Target, a class I SAM-dependent methyltransferase from Halarcobacter sp. (possibly a single domain): METLNHKFYYNSYLKYGISAKGVHWQSKKSQYIRFEVLTSFLEKIENHTLLDLGCGFAEYLNYLEINKITCKKYIGIDCEEFMIETAKKRYPNNRFLKANILEDDLEKVDYVICSGGYNLMNKVEFINAIENSFKIVKKGLIFNFLTKNNLHKLTIEEILKYSRNFTNKIDLNTNYLQNDATIYLKK

Starting binder, a nanobody (VHH): QVKLEESGGGSVQAGGSLRLSCAASGHIDSKATMGWFRQVPGKEREGVARITRRYGTTWYADSVRDRFTISQDNAKNTVYLQMNSLKLEDTAIYYCTLHPYPGYSRESSVAVWGQGTQVTVSS

The two are predicted to dock like this:
């Protein structure tokens, strides 16, 4: 799974770089719509530490900067070394770590956001990643996922049912893209 | 020059329901968020619920979750707050609010406040 994820993103990087073609133009437009929805769940972001799980080239940080949104502290993590090295070059004054939410112990933060970071995970990995992400938040976890043509094979209802083992404070948005959903799990 | 007009406030017995409406006049950016704050006399204003115009992301305060439902009709520039299972502690002045950015907000970043509508819950 890690090898498949590496090959997919590295080949796109080699072909296109960081540009819109490097992440595919349609994908970048959809990516920013996802960022808007994820960000709309956050509360008092200027007072909080935000962990960008599966940060890639740190495009979420670019979204925040374009929209003049400032958090107290931004931390980007990704399991792919070339993503982290590229993000560090792009944003040398921000913190980026090579890490894997399934395997590594991570510091507690106020929020974890995960845009697309679970998309190449199977069912077991997806469930474990949500659980591990929720364990490290002081405020909440906001994540999106594909609802069709995905490796996790879970329905929205199944994900909500599993999530209710962690918290009763769950919000959902499915009104922004076809085949995409965003869930907020609040502590 | 947006103006917000609340309606639907009033008195109700505990366990009852009320529906607040807030109509906005003027141009509202598609990225805006509309919502409700409330103020109990002698206390600070607190956020109750909000909804983003473009993608419909909702947020609720813990004290009202599962009892209140925010909705919108963007063709009419109107948001609604359906308040069910009302409790004595829901008694407050309810203010419609507009924030020019999606969802994320600092209370100090509310750009427009309505005049407020009284909700009184009695036993």
């Amino acid at each position: 799974m890690e090898t498949l994820n590496h090959k997919f993103y590295y080949n796109s990087y080699l072909k296109y770089g960081i540009s819109a073609k490097g992440v595919h133009w349609q994908s970048k437009k959809s990516q920013y719509i996802r960022f808007e929805v994820l960000t709309s769940f956050l509360e008092k972001i200027e007072n909080h530490t935000l962990l960008d799980l599966g940060c890639g080239f740190a495009e979420y940080l670019n979204y925040l900067e374009i929209n003049k949104i400032t958090c107290k502290k931004y931390i980007g993590i990704d399991c792919e070394e070339f993503m982290i090295e590229t993000a560090k070059k792009r944003y040398p004054n921000n913190r980026f770590l090579k890490a894997n939410i399934l395997e590594d112990d991570l510091e507690k933060v106020d929020y974890v956001i995960c845009s697309g970071g679970y998309n190449l995970m199977n069912k077991v990995e997806f469930i474990n990643a949500i659980e591990n992400s929720f364990k490290i938040v002081k405020k909440g976890l906001i994540f999106n996922f594909l609802t069709k043509n995905n490796l996790h094979k879970l329905t929205i209802e199944e994900i909500l049912k599993y999530s209710r083992n962690f918290t009763n404070k769950i919000d959902l948005n499915t009104n922004y893209l076809q085949n995409d959903a965003t869930i907020y799990l609040k502590k | 020059q947006v103006k917000l007009e609340e309606s639907g406030g009033g008195s109700v017995q505990a366990g009852g329901s009320l529906r607040l409406s807030c109509a906005a006049s003027g141009h509202i950016d598609s990225k805006a968020t509309m919502g409700w704050f409330r103020q109990v006399p002698g206390k600070e204003r607190e956020g109750v619920a909000r909804i983003t115009r473009r993608y419909g992301t909702t947020w609720y305060a813990d004290s009202v979750r599962d009892r209140f439902t925010i909705s919108q009709d963007n063709a009419k520039n109107t948001v609604y707050l359906q308040m069910n299972s009302l409790k004595l502690e829901d008694t407050a002045i309810y203010y419609c609010t507009l924030h020019p950015y999606p969802g994320y907000s600092r209370e100090s970043s509310v750009a427009v406040w309505g005049q407020g509508t009284q909700v009184t819950v009695s036993s």

Residues were numbered sequentially along each chain. The site comprised the target's helix and loop residues between Ile33 and Asn47 and between Tyr63 and Thr70, with strand and loop residues around Lys169 to Tyr176 and Lys186. The binder's CDR2 lay across target Glu36, Ser40, Glu43 and Asn173, and its CDR3 reached target Ile45, Glu46 and Ile69. Framework Asp62 formed salt bridges with target Lys169 and Lys186, as did framework Arg65 with target Asp171. All structures and binding effects were computed, and none was measured experimentally.

## Step 1: Y101R

With Y101R in CDR3, the nanobody was predicted to bind more tightly, and this variant became the working design. Neither side chain contacted the target steadily at this stage. Nearby, binder Tyr104 left target Ile45 for Glu43 and Lys44, suggesting an indirect effect on how the loop settled.

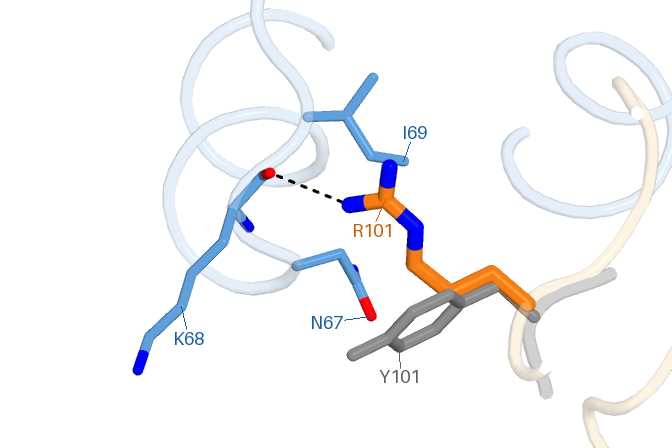
Y101R near target Asn67, Lys68 and Ile69, with the old side chain gray, the new one orange and target residues blue. Each close-up shows one of several predicted models, with close polar atoms joined by dashes; some don't hold up in repeat predictions, and the text doesn't count them.

## Step 2: T57A and T58K

The CDR2 pair T57A and T58K was predicted to bind far worse, and no reliable pose emerged. Binder Thr57 had hydrogen-bonded to target Ser40 and Asn173 and rested against Ser40 and Phe41, whereas binder Thr58 only grazed that phenylalanine. Losing the hydroxyl at position 57 was a plausible cause, although the substitutions were not separated.

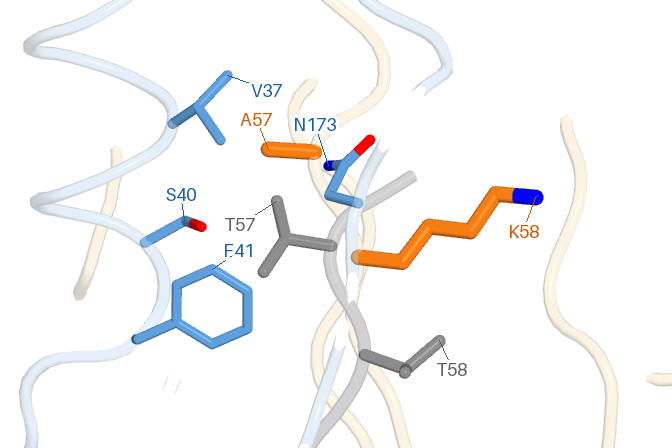
T57A and T58K with target Val37, Ser40, Phe41 and Asn173.

## Step 3: R106S and A111S

R106S and A111S in CDR3 together gave tighter predicted binding, and both were carried forward. Binder Ser106 replaced the arginine's salt bridge to target Glu46 with a hydrogen bond and lay against target Lys44, while position 111 still made no steady contact. Binder Pro102 moved from target Glu36 to Thr39 and Ile69, and binder Lys31 gained a hydrogen bond to target Asn67. A shorter side chain may have let CDR3 approach more closely, but neither substitution could be credited alone.

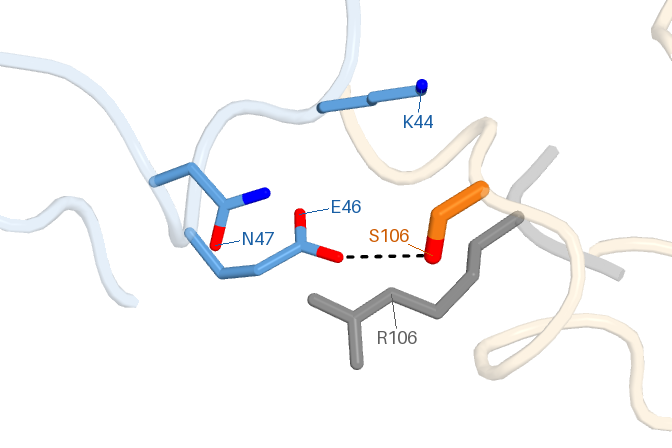
R106S with target Lys44, Glu46 and Asn47.

## Step 4: T52V

The CDR2 variant T52V was predicted to bind far more weakly. Threonine had only brushed target Ser40, whereas valine pressed against it. The two are similar in size, so replacing a hydroxyl with a methyl beside a polar residue may have been costly, though the contacts did not explain so large a loss.

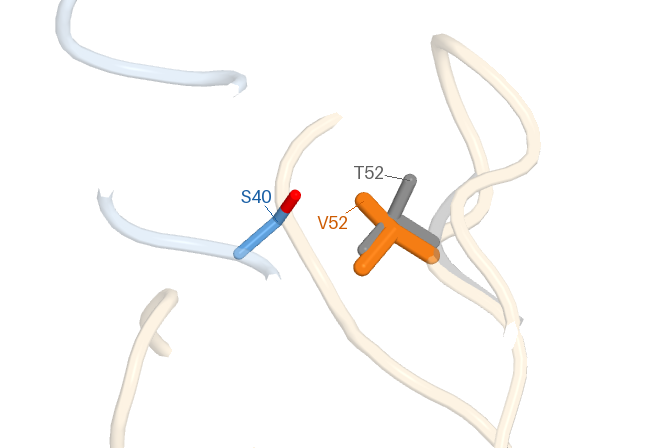
T52V with target Ser40.

## Step 5: W59D

W59D in CDR2 made predicted binding much worse. Tryptophan had lain against target Glu43 and hydrogen-bonded to it. Aspartate instead put a negative charge near target Glu43 and Asp171, probably causing repulsion, and binder Ser105 and Ser106 also lost hydrogen bonds.

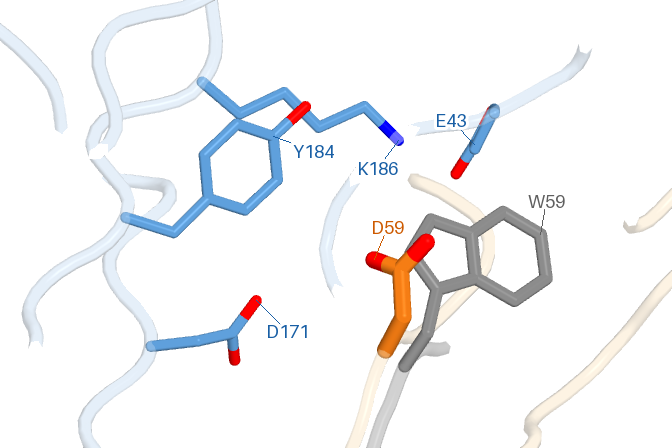
W59D with target Glu43, Asp171, Tyr184 and Lys186.

## Step 6: T57Y

Carrying T57Y, the nanobody was predicted to bind far worse and could not be placed with confidence. Tyrosine retains a hydroxyl, but at the end of a large ring, where it probably could not reproduce threonine's hydrogen bonds to target Ser40 and Asn173.

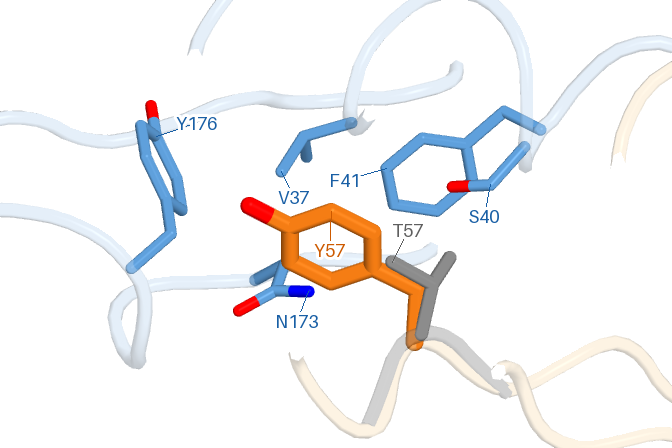
T57Y laid onto the earlier design's pose, with target Val37, Ser40, Phe41, Asn173 and Tyr176.

## Step 7: T57I

The T57I variant was predicted to bind much more weakly. Isoleucine, which is branched like threonine but has no hydroxyl, lost the hydrogen bonds to target Ser40 and Asn173 and met Glu36 and Val37 in a shifted pose. Taken together, the variants at binder position 57 suggested a need for both small size and a hydroxyl.

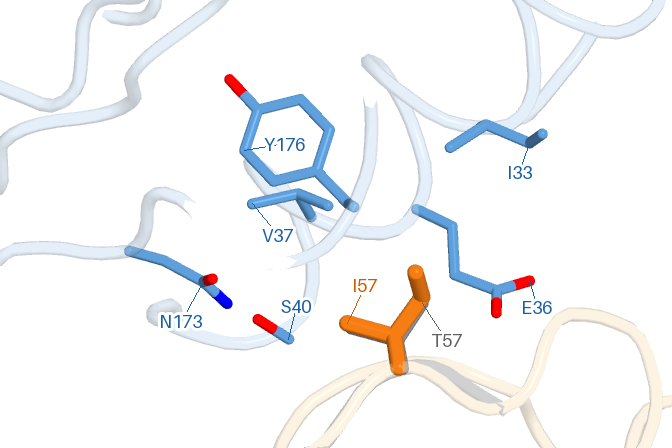
T57I with the old binder laid onto the new pose, showing target Ile33, Glu36, Val37, Ser40, Asn173 and Tyr176.

## Step 8: T52W

Predicted binding was weaker with T52W. The indole reached target Glu36, Val37 and Ser40, but binder Tyr55 lost contact with target Glu36, and binder Arg50 lost its hydrogen bond to the target Leu42 backbone. Because tryptophan cost less than valine, bulk alone seemed an unlikely explanation; both replacements lacked the threonine hydroxyl.

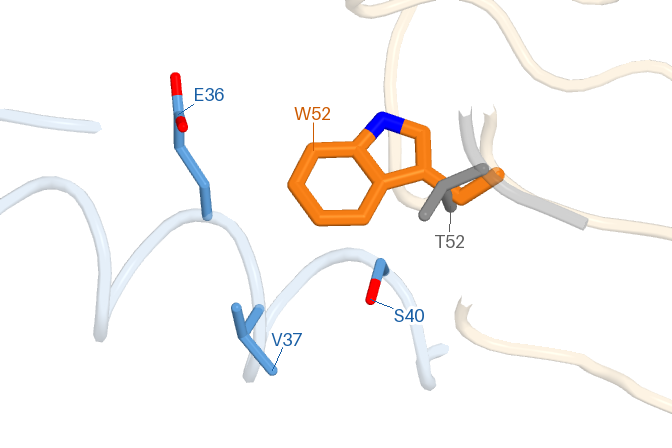
T52W with target Glu36, Val37 and Ser40.

## Step 9: S105N

With S105N in CDR3, the design was predicted to bind worse. Serine had hydrogen-bonded to the backbone of target Lys44, whereas asparagine only skimmed Glu43 and Lys44. The backbone hydrogen bond between binder Gly103 and target Lys44 also disappeared, suggesting that the longer side chain disturbed a close fit.

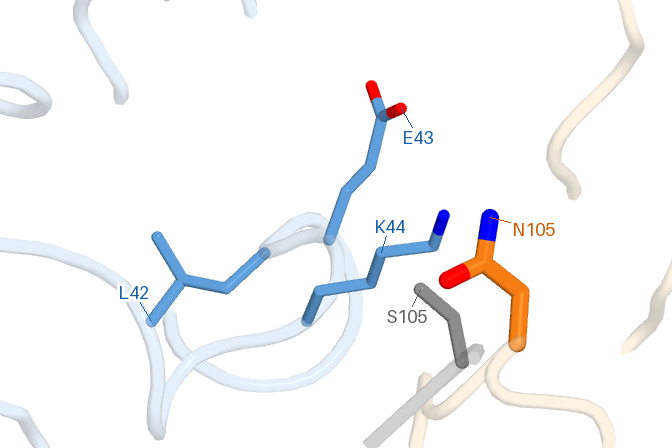
S105N with target Leu42, Glu43 and Lys44.

## Step 10: K31L and S106T

Combining K31L in CDR1 with S106T in CDR3 weakened predicted binding. Leucine gave up the lysine's hydrogen bond to target Asn67 and sat against the acidic target Glu36, while binder Thr106 kept the serine's contacts. This pointed toward position 31 without isolating it.

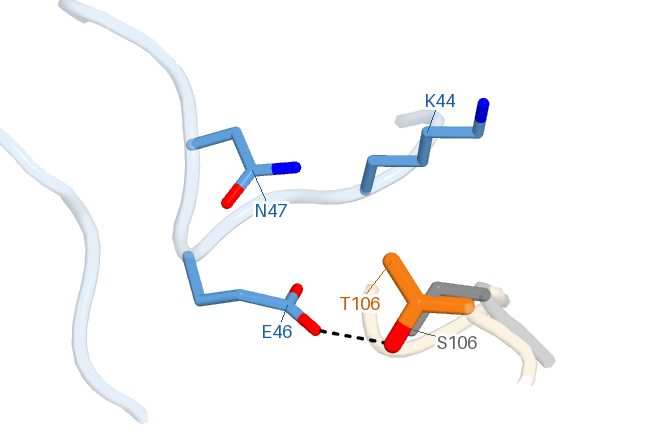
S106T with target Lys44, Glu46 and Asn47.

## Step 11: R101L

The R101L variant was predicted to bind more weakly. In the working design, binder Arg101 now lay along target Lys68 and Ile69 and hydrogen-bonded to the Lys68 backbone. Leucine merely brushed target Asn67, presumably lacking the reach and hydrogen-bond donors needed there.

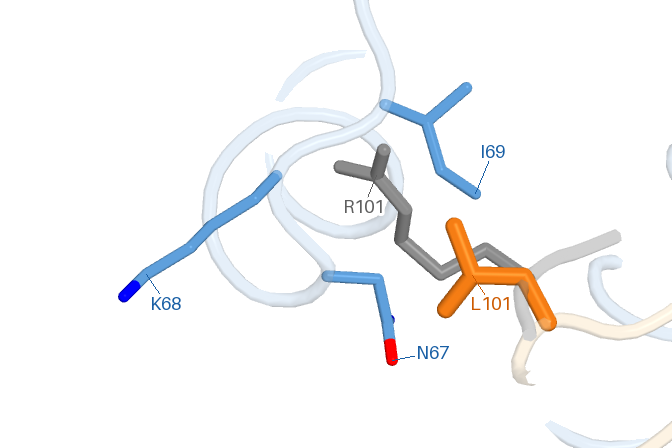
R101L with target Asn67, Lys68 and Ile69.

## Step 12: Y104F

Y104F in CDR3 gave worse predicted binding. Tyrosine had nestled against target Ile45, Glu46 and Ile69 and hydrogen-bonded to the Thr70 backbone. Phenylalanine made only glancing contact with target Leu42, Glu43 and Lys44, so the hydroxyl appeared to hold the ring in place.

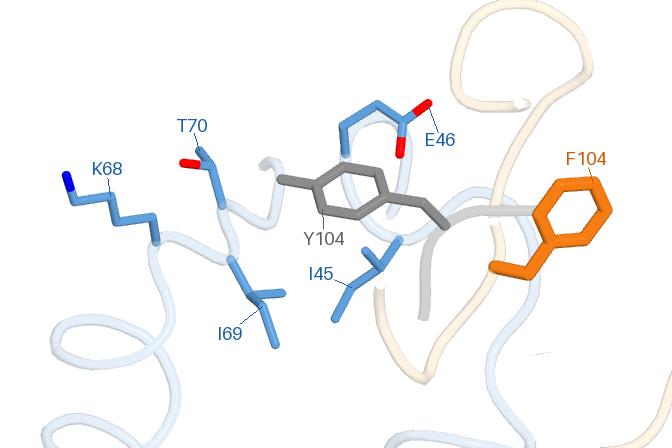
Y104F with target Ile45, Glu46, Lys68, Ile69 and Thr70.

## Step 13: R50L

After R50L in CDR2, the nanobody was predicted to bind far worse, with no dependable pose. Arginine had hydrogen-bonded to the backbone of target Leu42, which a leucine side chain cannot do. Its positive charge may also have suited this glutamate-rich region.

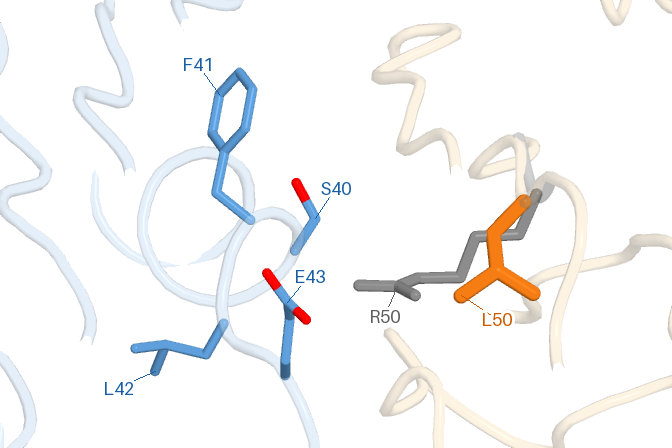
R50L laid onto the earlier design's pose, with target Ser40, Phe41, Leu42 and Glu43.

## Step 14: H99F

The CDR3 variant H99F was predicted to bind better and became the working design. Neither histidine nor phenylalanine touched the target steadily, but binder Ser109 gained a hydrogen bond to target Glu46. The benefit may therefore have come through the shape of the loop.

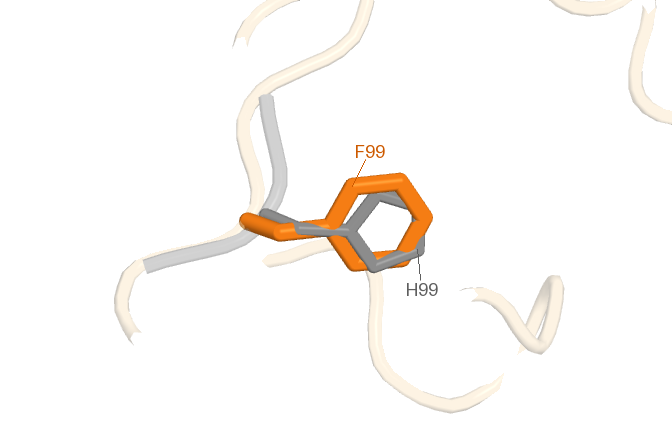
H99F, with no target residue close enough to be drawn.

## Step 15: Y55P

Y55P in CDR2 greatly weakened predicted binding. Tyrosine had covered target Ile33, Glu36, Val37 and Tyr176, with its backbone hydrogen-bonded to target Asn173. Proline, lacking both the aromatic ring and a backbone NH, met only target Val37 and Ser40, and binder Thr57 lost its bond to target Asn173. Uncovering this largely hydrophobic patch probably contributed.

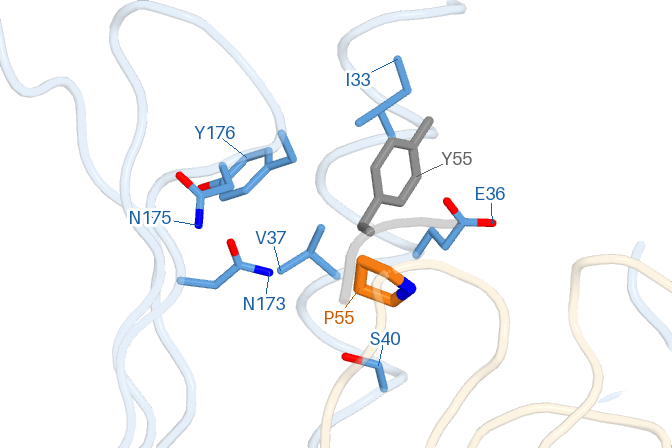
Y55P with target Ile33, Glu36, Val37, Ser40, Asn173, Asn175 and Tyr176.

## Step 16: P102K

With P102K in CDR3, the design was predicted to bind far more weakly. Proline had fitted against target Thr39, Ser40 and Ile69, whereas lysine found no steady partner, and binder Arg101 no longer rested on target Lys68 and Ile69. The compact, rigid ring may have both filled this spot and positioned its neighbor.

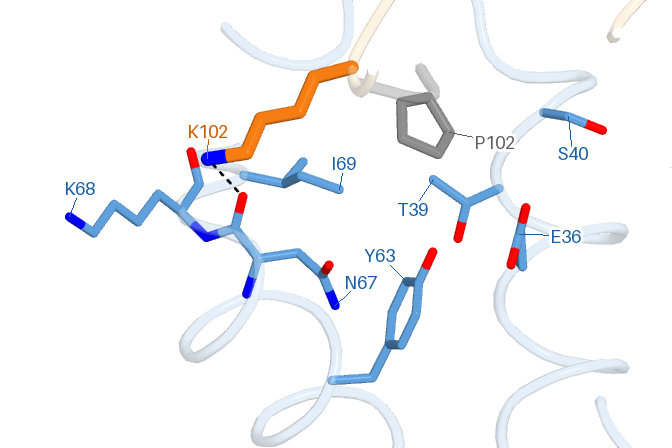
P102K with target Glu36, Thr39, Ser40, Tyr63, Asn67, Lys68 and Ile69.

## Step 17: K31R and S109D

The pair K31R in CDR1 and S109D in CDR3 was predicted to bind much worse. Arginine kept the lysine's charge but lost its hydrogen bond to target Asn67. Aspartate replaced the serine's hydrogen bond to target Glu46 with a nearby like charge. Repulsion was plausible, although either substitution could have contributed.

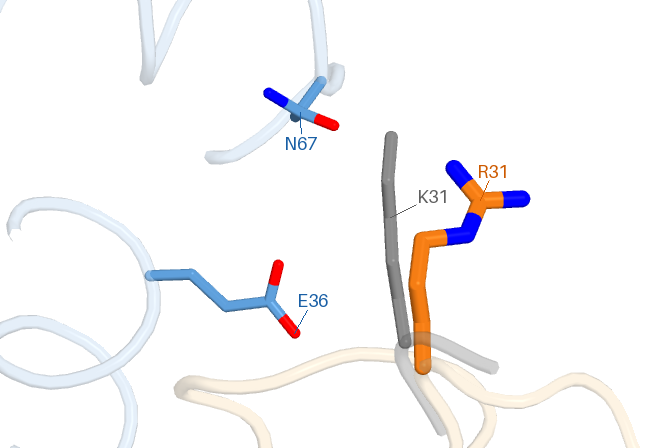
K31R with target Glu36 and Asn67.

## Final design and preferences of the site

The best design carried H99F, Y101R, R106S and A111S. It was predicted to bind far more tightly than the starting nanobody, with a confidently modelled interface.

Final sequence: QVKLEESGGGSVQAGGSLRLSCAASGHIDSKATMGWFRQVPGKEREGVARITRRYGTTWYADSVRDRFTISQDNAKNTVYLQMNSLKLEDTAIYYCTLFPRPGYSSESSVSVWGQGTQVTVSS

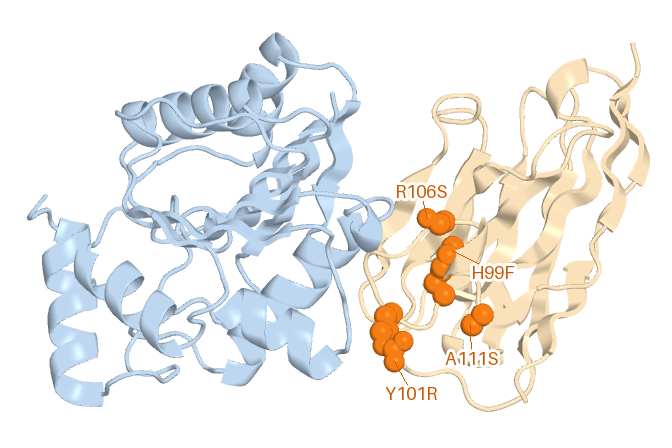
The final complex, with the target pale blue, the binder pale orange and side chains that differ from the start as orange spheres.

In the binder's CDR2, the predictions favored aromatic Tyr55 over the hydrophobic patch, small hydroxyl-bearing Thr57 between target Ser40 and Asn173, and Trp59 against target Glu43. Binder Arg50 and Thr52 were also best retained, although neither made a steady contact in the final model. Salt bridges from binder Arg54, Asp62 and Arg65 persisted, but these positions were never varied.

In CDR3, they favored a loop fitted closely to the target backbone: Phe99 away from the interface, a long hydrogen-bond donor at 101, proline at 102, tyrosine with its hydroxyl at 104 and a small serine at 105. Support for binder Ser106 and Ser109 beside target Glu46, and for CDR1 Lys31 beside target Asn67, came only from paired substitutions. The predictions disfavored acidic side chains near target Glu43, Asp171 and probably Glu46, nonpolar replacements for hydrogen-bonding residues, and larger side chains at binder positions 57, 102 and 105.